The target is acylphosphatase, and the binder is a nanobody, with residues numbered sequentially along each chain.

Target sequence: MSDRTRAHVYVTGRVQGVFFRATTRDTAREEGADGWVKNLDDGRVEAVFEGPSAVVEAMVEFCHEGSPQARVEDVEVTEEDPEGIEGFEIRR

Starting nanobody sequence: QVQLVESGGALVQPGGSLRLSCAASGFDVSEHYMRWYRQAPGKEREWVAGMIGRRSLTSYEDSVKGRFTISRDDARNTVYLQMNSLKPEDTAVYYCNVYYEGNYWGQGTQVTVSS

The two are predicted to dock like this:
């Protein structure tokens, strides 16, 4: 069985305009996570992380901290079946 | 109806261990992001650990990593927090939390680490 998993994450708080998406992308690329991150119109950040369980766990941990200027108030996580995304990008 | 009941909090000496339990009803713990939070006197509630999904993905706050372990027993619909190498700064009320059409919190269980 592949150790590939997927987490779908919503982050609430002071998380837009604080380099959250750029920090997420840089962290994901360093950790080897595939997926994407985007700002939502309601002020939240949405992200998907795919990869080995340890990589996805590290990215969920990152979301609770966020970028240096972020103030994370809540992190919602749903496990999903992997879709085979390659690379990590900021989405609009 | 969603309910979370924490137990297992106690007074322990530094370096000691405790296991907290969160008995859940009204939903399956294996299908939701289960979390432990803690709140020390005069501080905001802070995230400690989380667990989600059939692969039991786990995440931890830096100060507890390597000392605390989140786990779960699906048959008992219960989530645990094993706390080892306890320090005075771990003193707090510990809460179990889930989002299920809104945030639900238990009543909390007091952990006190004091020499």

All structures and outcomes here come from computer prediction, and none has been confirmed by experiment.

What happens when the nanobody's Arg55, in CDR2, and Tyr99, in CDR3, both change to His?

Result: The design is predicted to bind better and becomes the current lead. Arg55 hydrogen-bonds to the backbone of target Ser2 and Arg4, whereas His55 rests against target Thr5 and Glu79 and hydrogen-bonds to the latter. His99 keeps the tyrosine's packing on target Glu76 and adds a hydrogen bond. Histidine's polar ring may suit these acidic strand residues, though neither mutation can be credited alone.

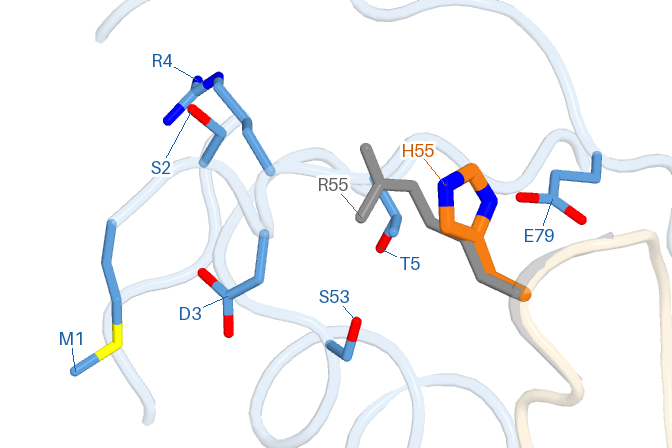
Arg55 to His near target Arg4, Thr5 and Glu79, with the old side chain gray, the new one orange and target residues blue. Here and below, any dashes link polar atoms that lie close in one sampled model; the text goes by what most predictions agree on, which may be fewer bonds.

How does the current lead respond to Tyr33 to Trp in CDR1, with Gly53 to Arg in CDR2?

Result: Computed binding goes down sharply, and no reliable complex emerges. In the lead, Tyr33 hydrogen-bonds to target His64 and packs against it and Val77, while Gly53 only grazes target Glu79. Either larger replacement could crowd the interface.

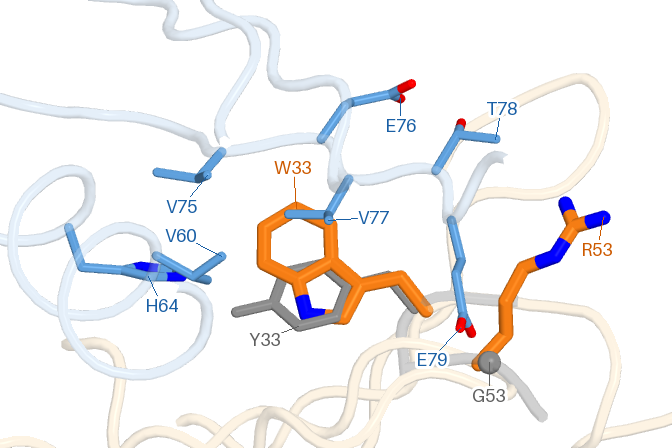
Tyr33 to Trp and Gly53 to Arg, overlaid on the earlier pose, with target His64, Val77 and Glu79.

What about Tyr33 to Leu with Gly53 to Tyr?

Result: This design is predicted to bind far more weakly, with no dependable placement on the target. Leucine cannot supply the hydrogen bond to target His64, and a ring at 53 may need room that glycine does not.

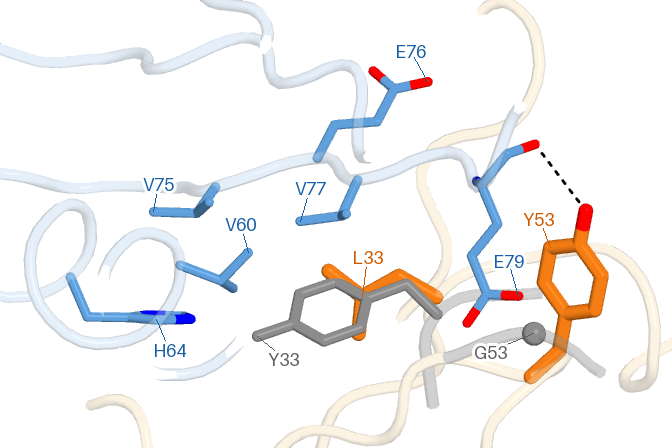
Tyr33 to Leu and Gly53 to Tyr beside target His64, Val77 and Glu79.

What is the effect of Ile52 to Gln, in CDR2?

Result: The mutation is predicted to be strongly deleterious, leaving the binding arrangement uncertain. Ile52 lies against Val77 on a target strand, and a polar amide is probably a poor partner for that hydrophobic side chain.

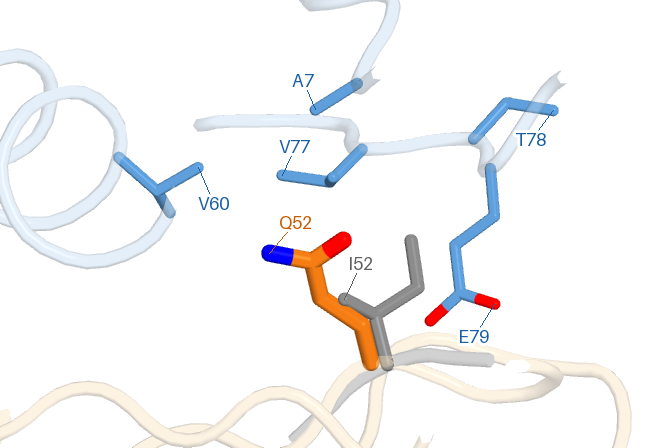
Ile52 to Gln near target Val77 and Thr78.

How does Tyr33 to Arg fare alongside Arg54 to Leu in CDR2?

Result: The pair is predicted to diminish binding greatly, and the complex cannot be modelled with confidence. In the lead, Arg54 forms a salt bridge with target Asp81 and a backbone hydrogen bond to target Glu79. Leucine lacks the charge for that bridge, while arginine at 33 removes the ring from beside target His64. Either could matter.

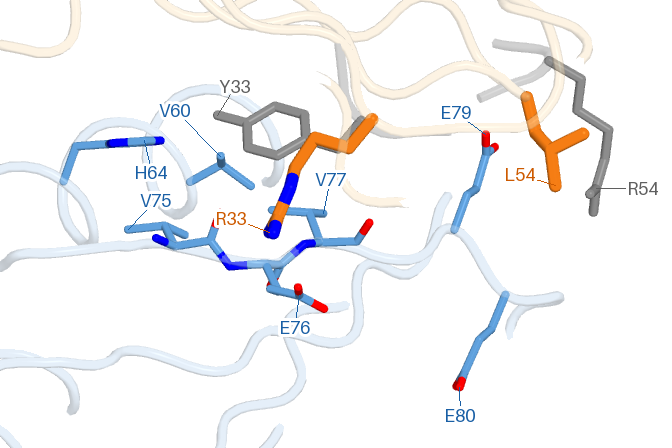
Tyr33 to Arg and Arg54 to Leu, overlaid on the earlier pose, with target His64, Val77 and Glu79.

What follows from Ser56 to Asn and Leu57 to Tyr, both in CDR2?

Result: The design is predicted to bind much worse, without a trustworthy pose. Ser56 has only marginal contact with target Glu57, but Leu57 nestles against target Thr5, Ser53 and Glu57, where a strand meets a helix. Tyrosine may be too large there.

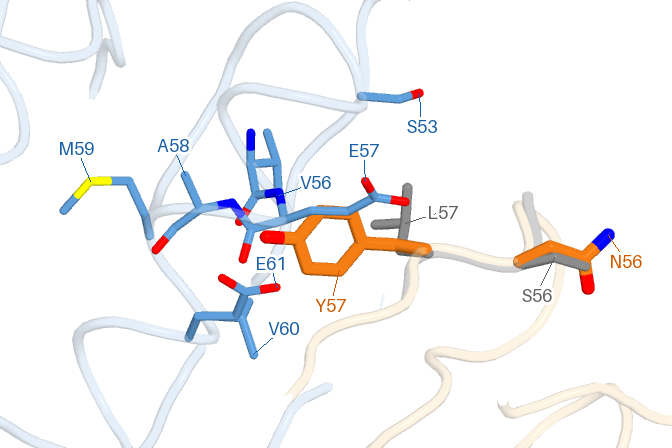
Leu57 to Tyr and Ser56 to Asn, overlaid on the earlier pose, with target Ser53 and Glu57.

What does Ser59 to Arg, in CDR2, do?

Result: Computed binding falls steeply, and no convincing complex forms. Ser59 sits against Glu61 on the target helix. A positive charge looks attractive beside glutamate, but the site probably lacks room for so long a side chain.

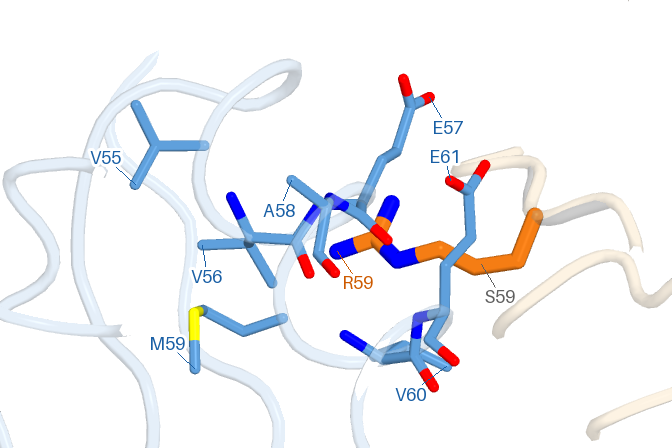
Ser59 to Arg, overlaid on the earlier pose, with target Glu57 and Glu61.

What if the only mutation is Leu57 to Phe?

Result: The nanobody is predicted to bind far more weakly. The ring keeps contact with target Glu57 but exchanges Thr5 and Ser53 for Ala7, Val56 and Val60. Binder His55 also loses its backbone hydrogen bond to target Glu79, suggesting that the new hydrophobic packing comes at the cost of shifting the loop.

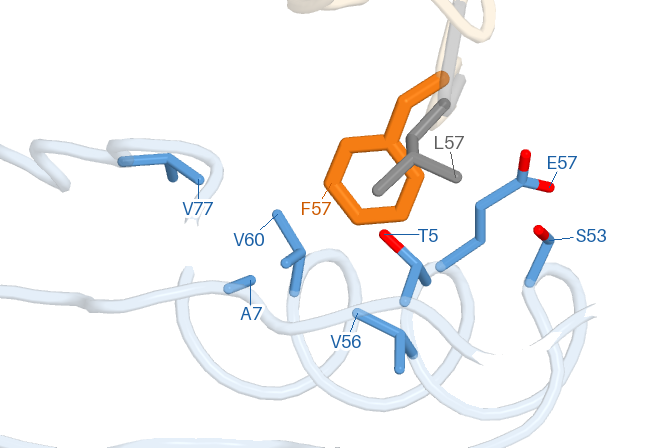
Leu57 to Phe among target Ala7, Val56, Glu57 and Val60.

How do Ser56 to His and, in CDR3, Asn103 to His affect the current lead?

Result: Together they are predicted to boost binding, and this design takes the lead. Position 56 still only brushes target Glu57. Where Asn103 has no consistent contact, His103 hydrogen-bonds to target Asp74, and binder Arg35 gains a salt bridge to target Glu76. Fuller pairing with this acidic strand plausibly explains the gain, although the mutations are not tested separately.

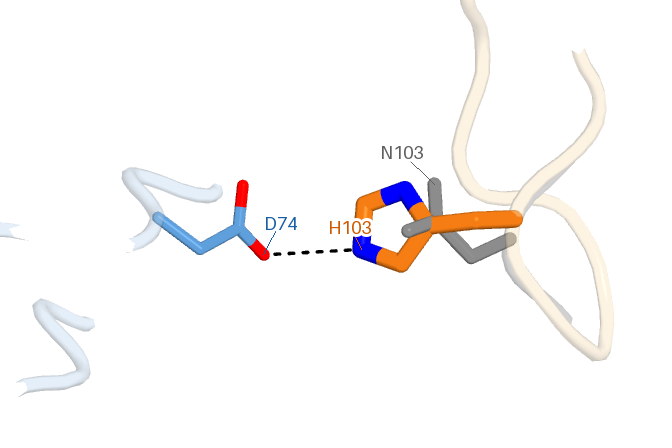
Asn103 to His beside target Asp74.

What comes of Tyr33 to Gln with His99 to Asn?

Result: Computed binding drops a long way. Gln33 hydrogen-bonds to the backbone of target Val75 and Val77 but gives up the tyrosine's hold on target His64. Asn99 preserves the contacts with target Glu76, while binder Ser59 loses a hydrogen bond to the backbone of target Glu57. The new strand bonds seem not to compensate for leaving the helix.

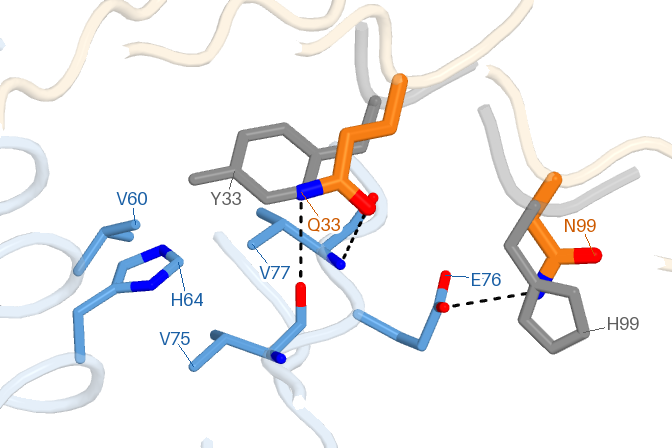
Tyr33 to Gln and His99 to Asn near target His64, Val75, Glu76 and Val77.

How does the design fare with Arg35 to Tyr, in CDR1, and His99 to Phe?

Result: It is predicted to bind much worse, and its position on the target is unresolved. In the lead, Arg35 forms salt bridges with target Asp74 and Glu76 and hydrogen-bonds to the Val75 backbone, while His99 hydrogen-bonds to Glu76. Tyrosine has no charge and phenylalanine no side-chain donor, so these acids probably lose their partners.

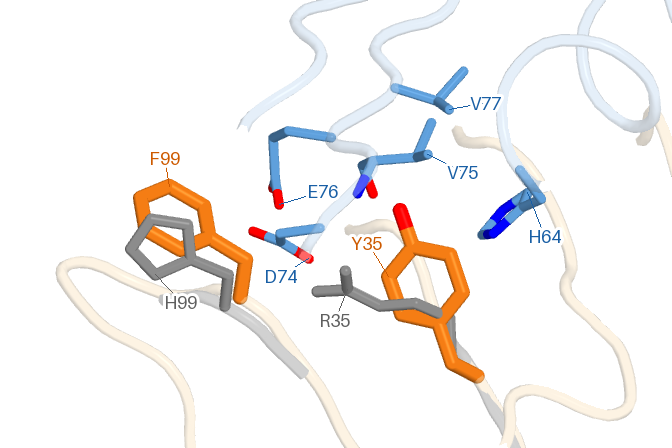
Arg35 to Tyr and His99 to Phe, overlaid on the earlier pose, with target Asp74, Val75 and Glu76.

What happens when Tyr33 to Gln accompanies Thr58 to Asn in CDR2?

Result: The combination is predicted to be highly deleterious. Gln33 again trades target His64 for bonds to the strand backbone. Asn58 keeps the backbone hydrogen bond to target Glu57 but loses the one from threonine's side chain. Binder Arg35 also loses its salt bridge to target Glu76, and binder Ser59 its bond to target Glu57. With these losses together, no single cause stands out.

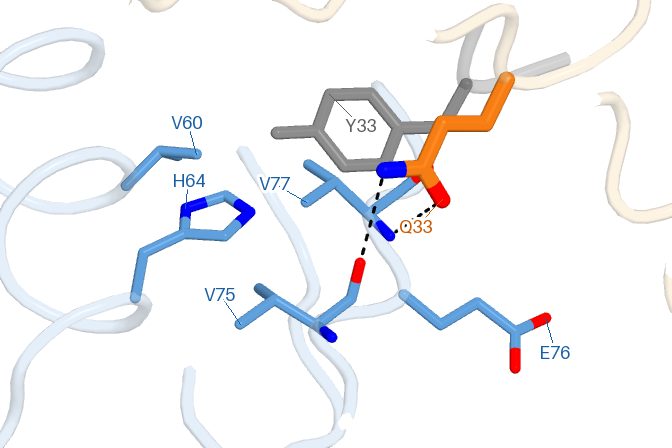
Tyr33 to Gln near target His64, Val75 and Val77.

What does Arg35 to Val do by itself?

Result: Computed binding goes down. The short, nonpolar valine makes no lasting target contact, so the links to target Asp74, Val75 and Glu76 vanish. Framework Trp47 on the binder gains a hydrogen bond to target His64, apparently too little to make up for them.

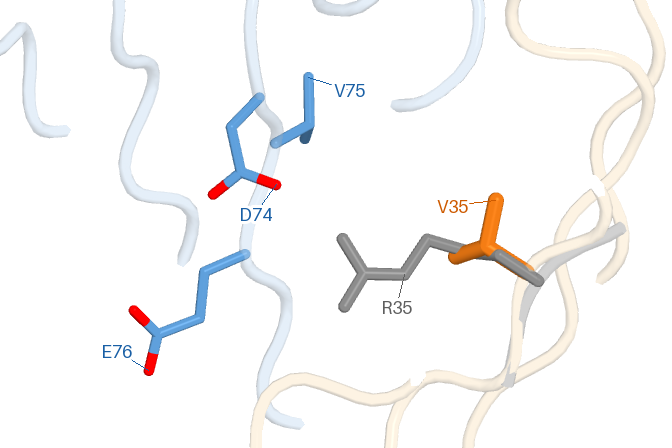
Arg35 to Val opposite target Asp74, Val75 and Glu76.

What is the outcome of Tyr33 to Asp with Gly53 to Arg?

Result: The design is predicted to bind far more weakly and has no reliable pose. Aspartate removes the ring that packs on target His64, Val75 and Val77, and brings negative charge to an already acidic surface. Arginine at 53 may contribute too.

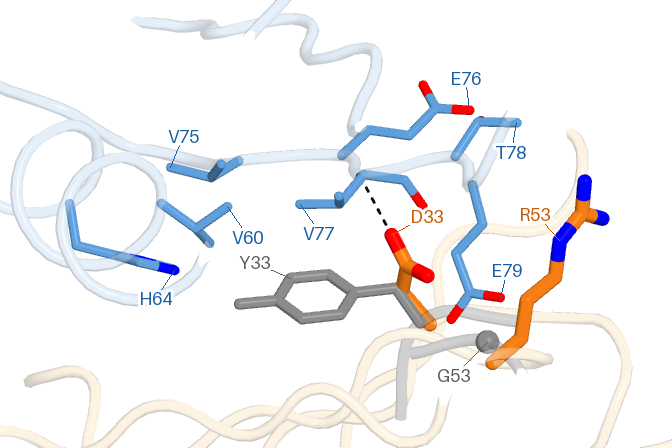
Tyr33 to Asp and Gly53 to Arg near target His64, Val77 and Glu79.

How does the current lead respond to Ile52 to Val?

Result: It is predicted to bind more tightly, and the mutation is carried forward. Valine keeps the packing on target Val77 and drops the contact with Thr78. The contacts alone do not explain the gain, but a smaller side chain that remains hydrophobic may fit more comfortably.

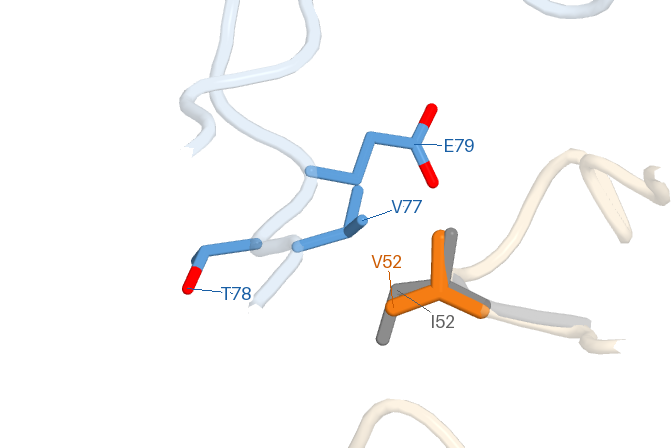
Ile52 to Val beside target Val77 and Thr78.

What about Arg54 to Pro together with Leu57 to Phe?

Result: These mutations are predicted to diminish binding. Proline has no backbone NH, and the hydrogen bond from position 54 to target Glu79 disappears. Phe57 again reaches target Ala7, Val56 and Val60, leaving Ser53 and Glu79, while binder Ser59 loses its bond to target Glu57. The contacts do not show why the decline is milder than with Phe57 alone in an earlier lead.

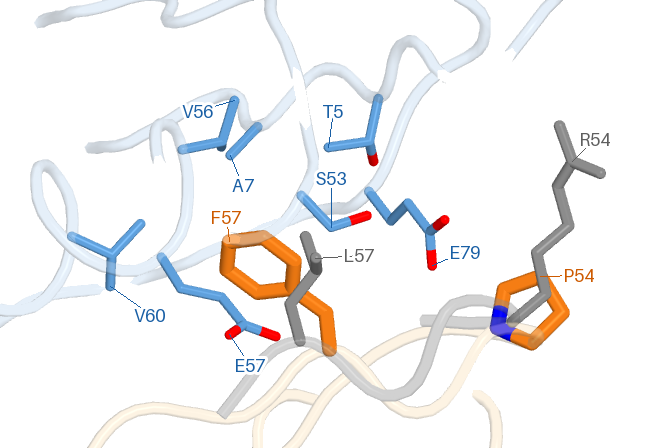
Leu57 to Phe and Arg54 to Pro near target Ala7, Val56, Val60 and Glu79.

What follows from Val52 to Phe and Ser59 to Tyr?

Result: Computed binding goes down substantially. Phe52 spreads from target Val77 onto Thr78 and Glu79. Tyr59 packs along target Glu57, Val60 and Glu61 but loses serine's hydrogen bond to the Glu57 backbone. Despite the broader contact, the rings may keep the loop from seating well.

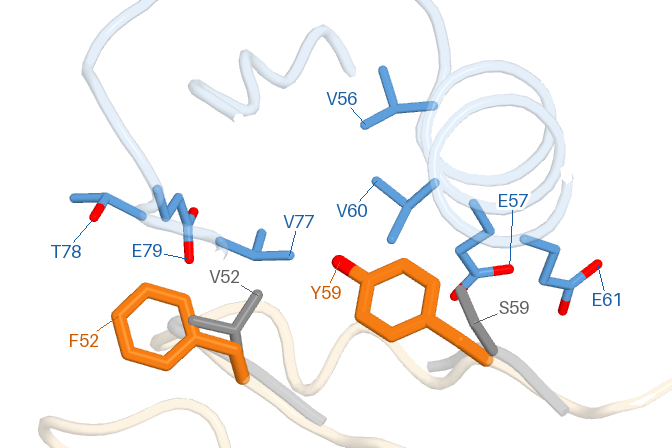
Ser59 to Tyr and Val52 to Phe against target Glu57, Glu61, Val77 and Glu79.

How does Thr58 to Tyr fare with His99 to Asn?

Result: The pair is predicted to be beneficial and gives a new lead. Tyr58 retains the backbone hydrogen bond to target Glu57, and Asn99 keeps the hydrogen bond to target Glu76 without the packing. Binder Leu57 shifts from target Glu79 to Val56, and binder Ser59 loses its bond to target Glu57. These changes do not clearly account for the gain. They do suggest that Gln33 was the main liability in the earlier design with Asn99.

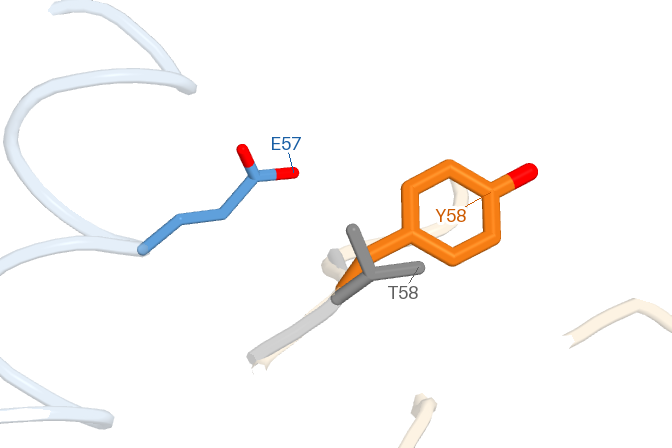
Thr58 to Tyr beside target Glu57.

What is the effect of His56 to Asp with Asn99 to Arg?

Result: The design is predicted to bind far worse, with no credible complex. His56 lightly touches target Glu57, which could repel aspartate. Arginine may be too long to replace Asn99's hydrogen bond to target Glu76, especially with binder Arg35 already engaging that acid.

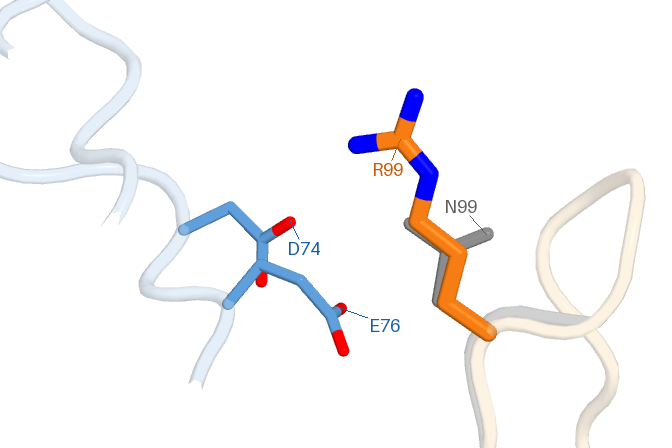
Asn99 to Arg, overlaid on the earlier pose, with target Asp74 and Glu76.

The best design overall carries Ile52 to Val, Arg55 to His, Ser56 to His, Thr58 to Tyr, Tyr99 to Asn and Asn103 to His. It is predicted to bind far better than the starting nanobody, with a confidently modelled interface.

Final sequence: QVQLVESGGALVQPGGSLRLSCAASGFDVSEHYMRWYRQAPGKEREWVAGMVGRHHLYSYEDSVKGRFTISRDDARNTVYLQMNSLKPEDTAVYYCNVNYEGHYWGQGTQVTVSS

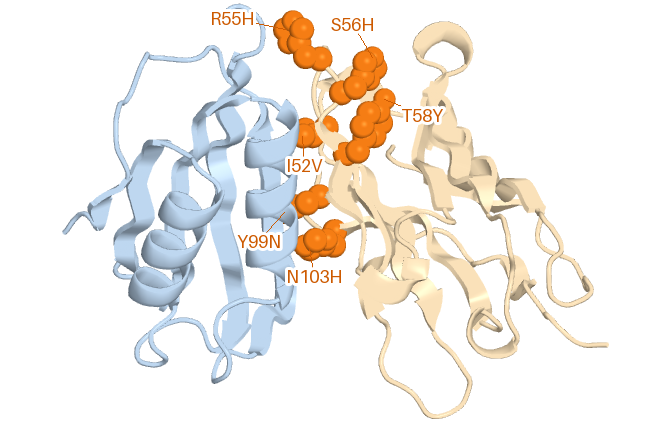
The final complex, with the target pale blue, the binder pale orange and side chains that differ from the start as orange spheres.

The predictions favor a binder that spans the target's helix and the acidic strand beside it. Along the strand, they favor Arg35 facing target Asp74 and Glu76, with modestly sized hydrogen-bonding residues nearby: His103 for Asp74, Asn or His at 99 for Glu76, and His55 for Glu79. Binder Tyr33 links target His64 to Val75 and Val77, and every design replacing it is predicted to bind much worse, though each carries another mutation.

A small hydrophobic residue is favored at binder position 52, against target Val77, along with Leu57 and a compact Ser59 against the helix. The binder backbone at 54, 58 and 60 holds target Glu79, Glu57 and Glu61 respectively, and framework Lys65 and Glu44 form salt bridges with target Glu61 and Arg71. The predictions disfavor losing the charge at 35, glutamine at 52, aromatic rings at 57 and bulk at 59. Less certainly, they also disfavor large residues at 52 and 53, proline at 54 and added acids facing this negatively charged surface.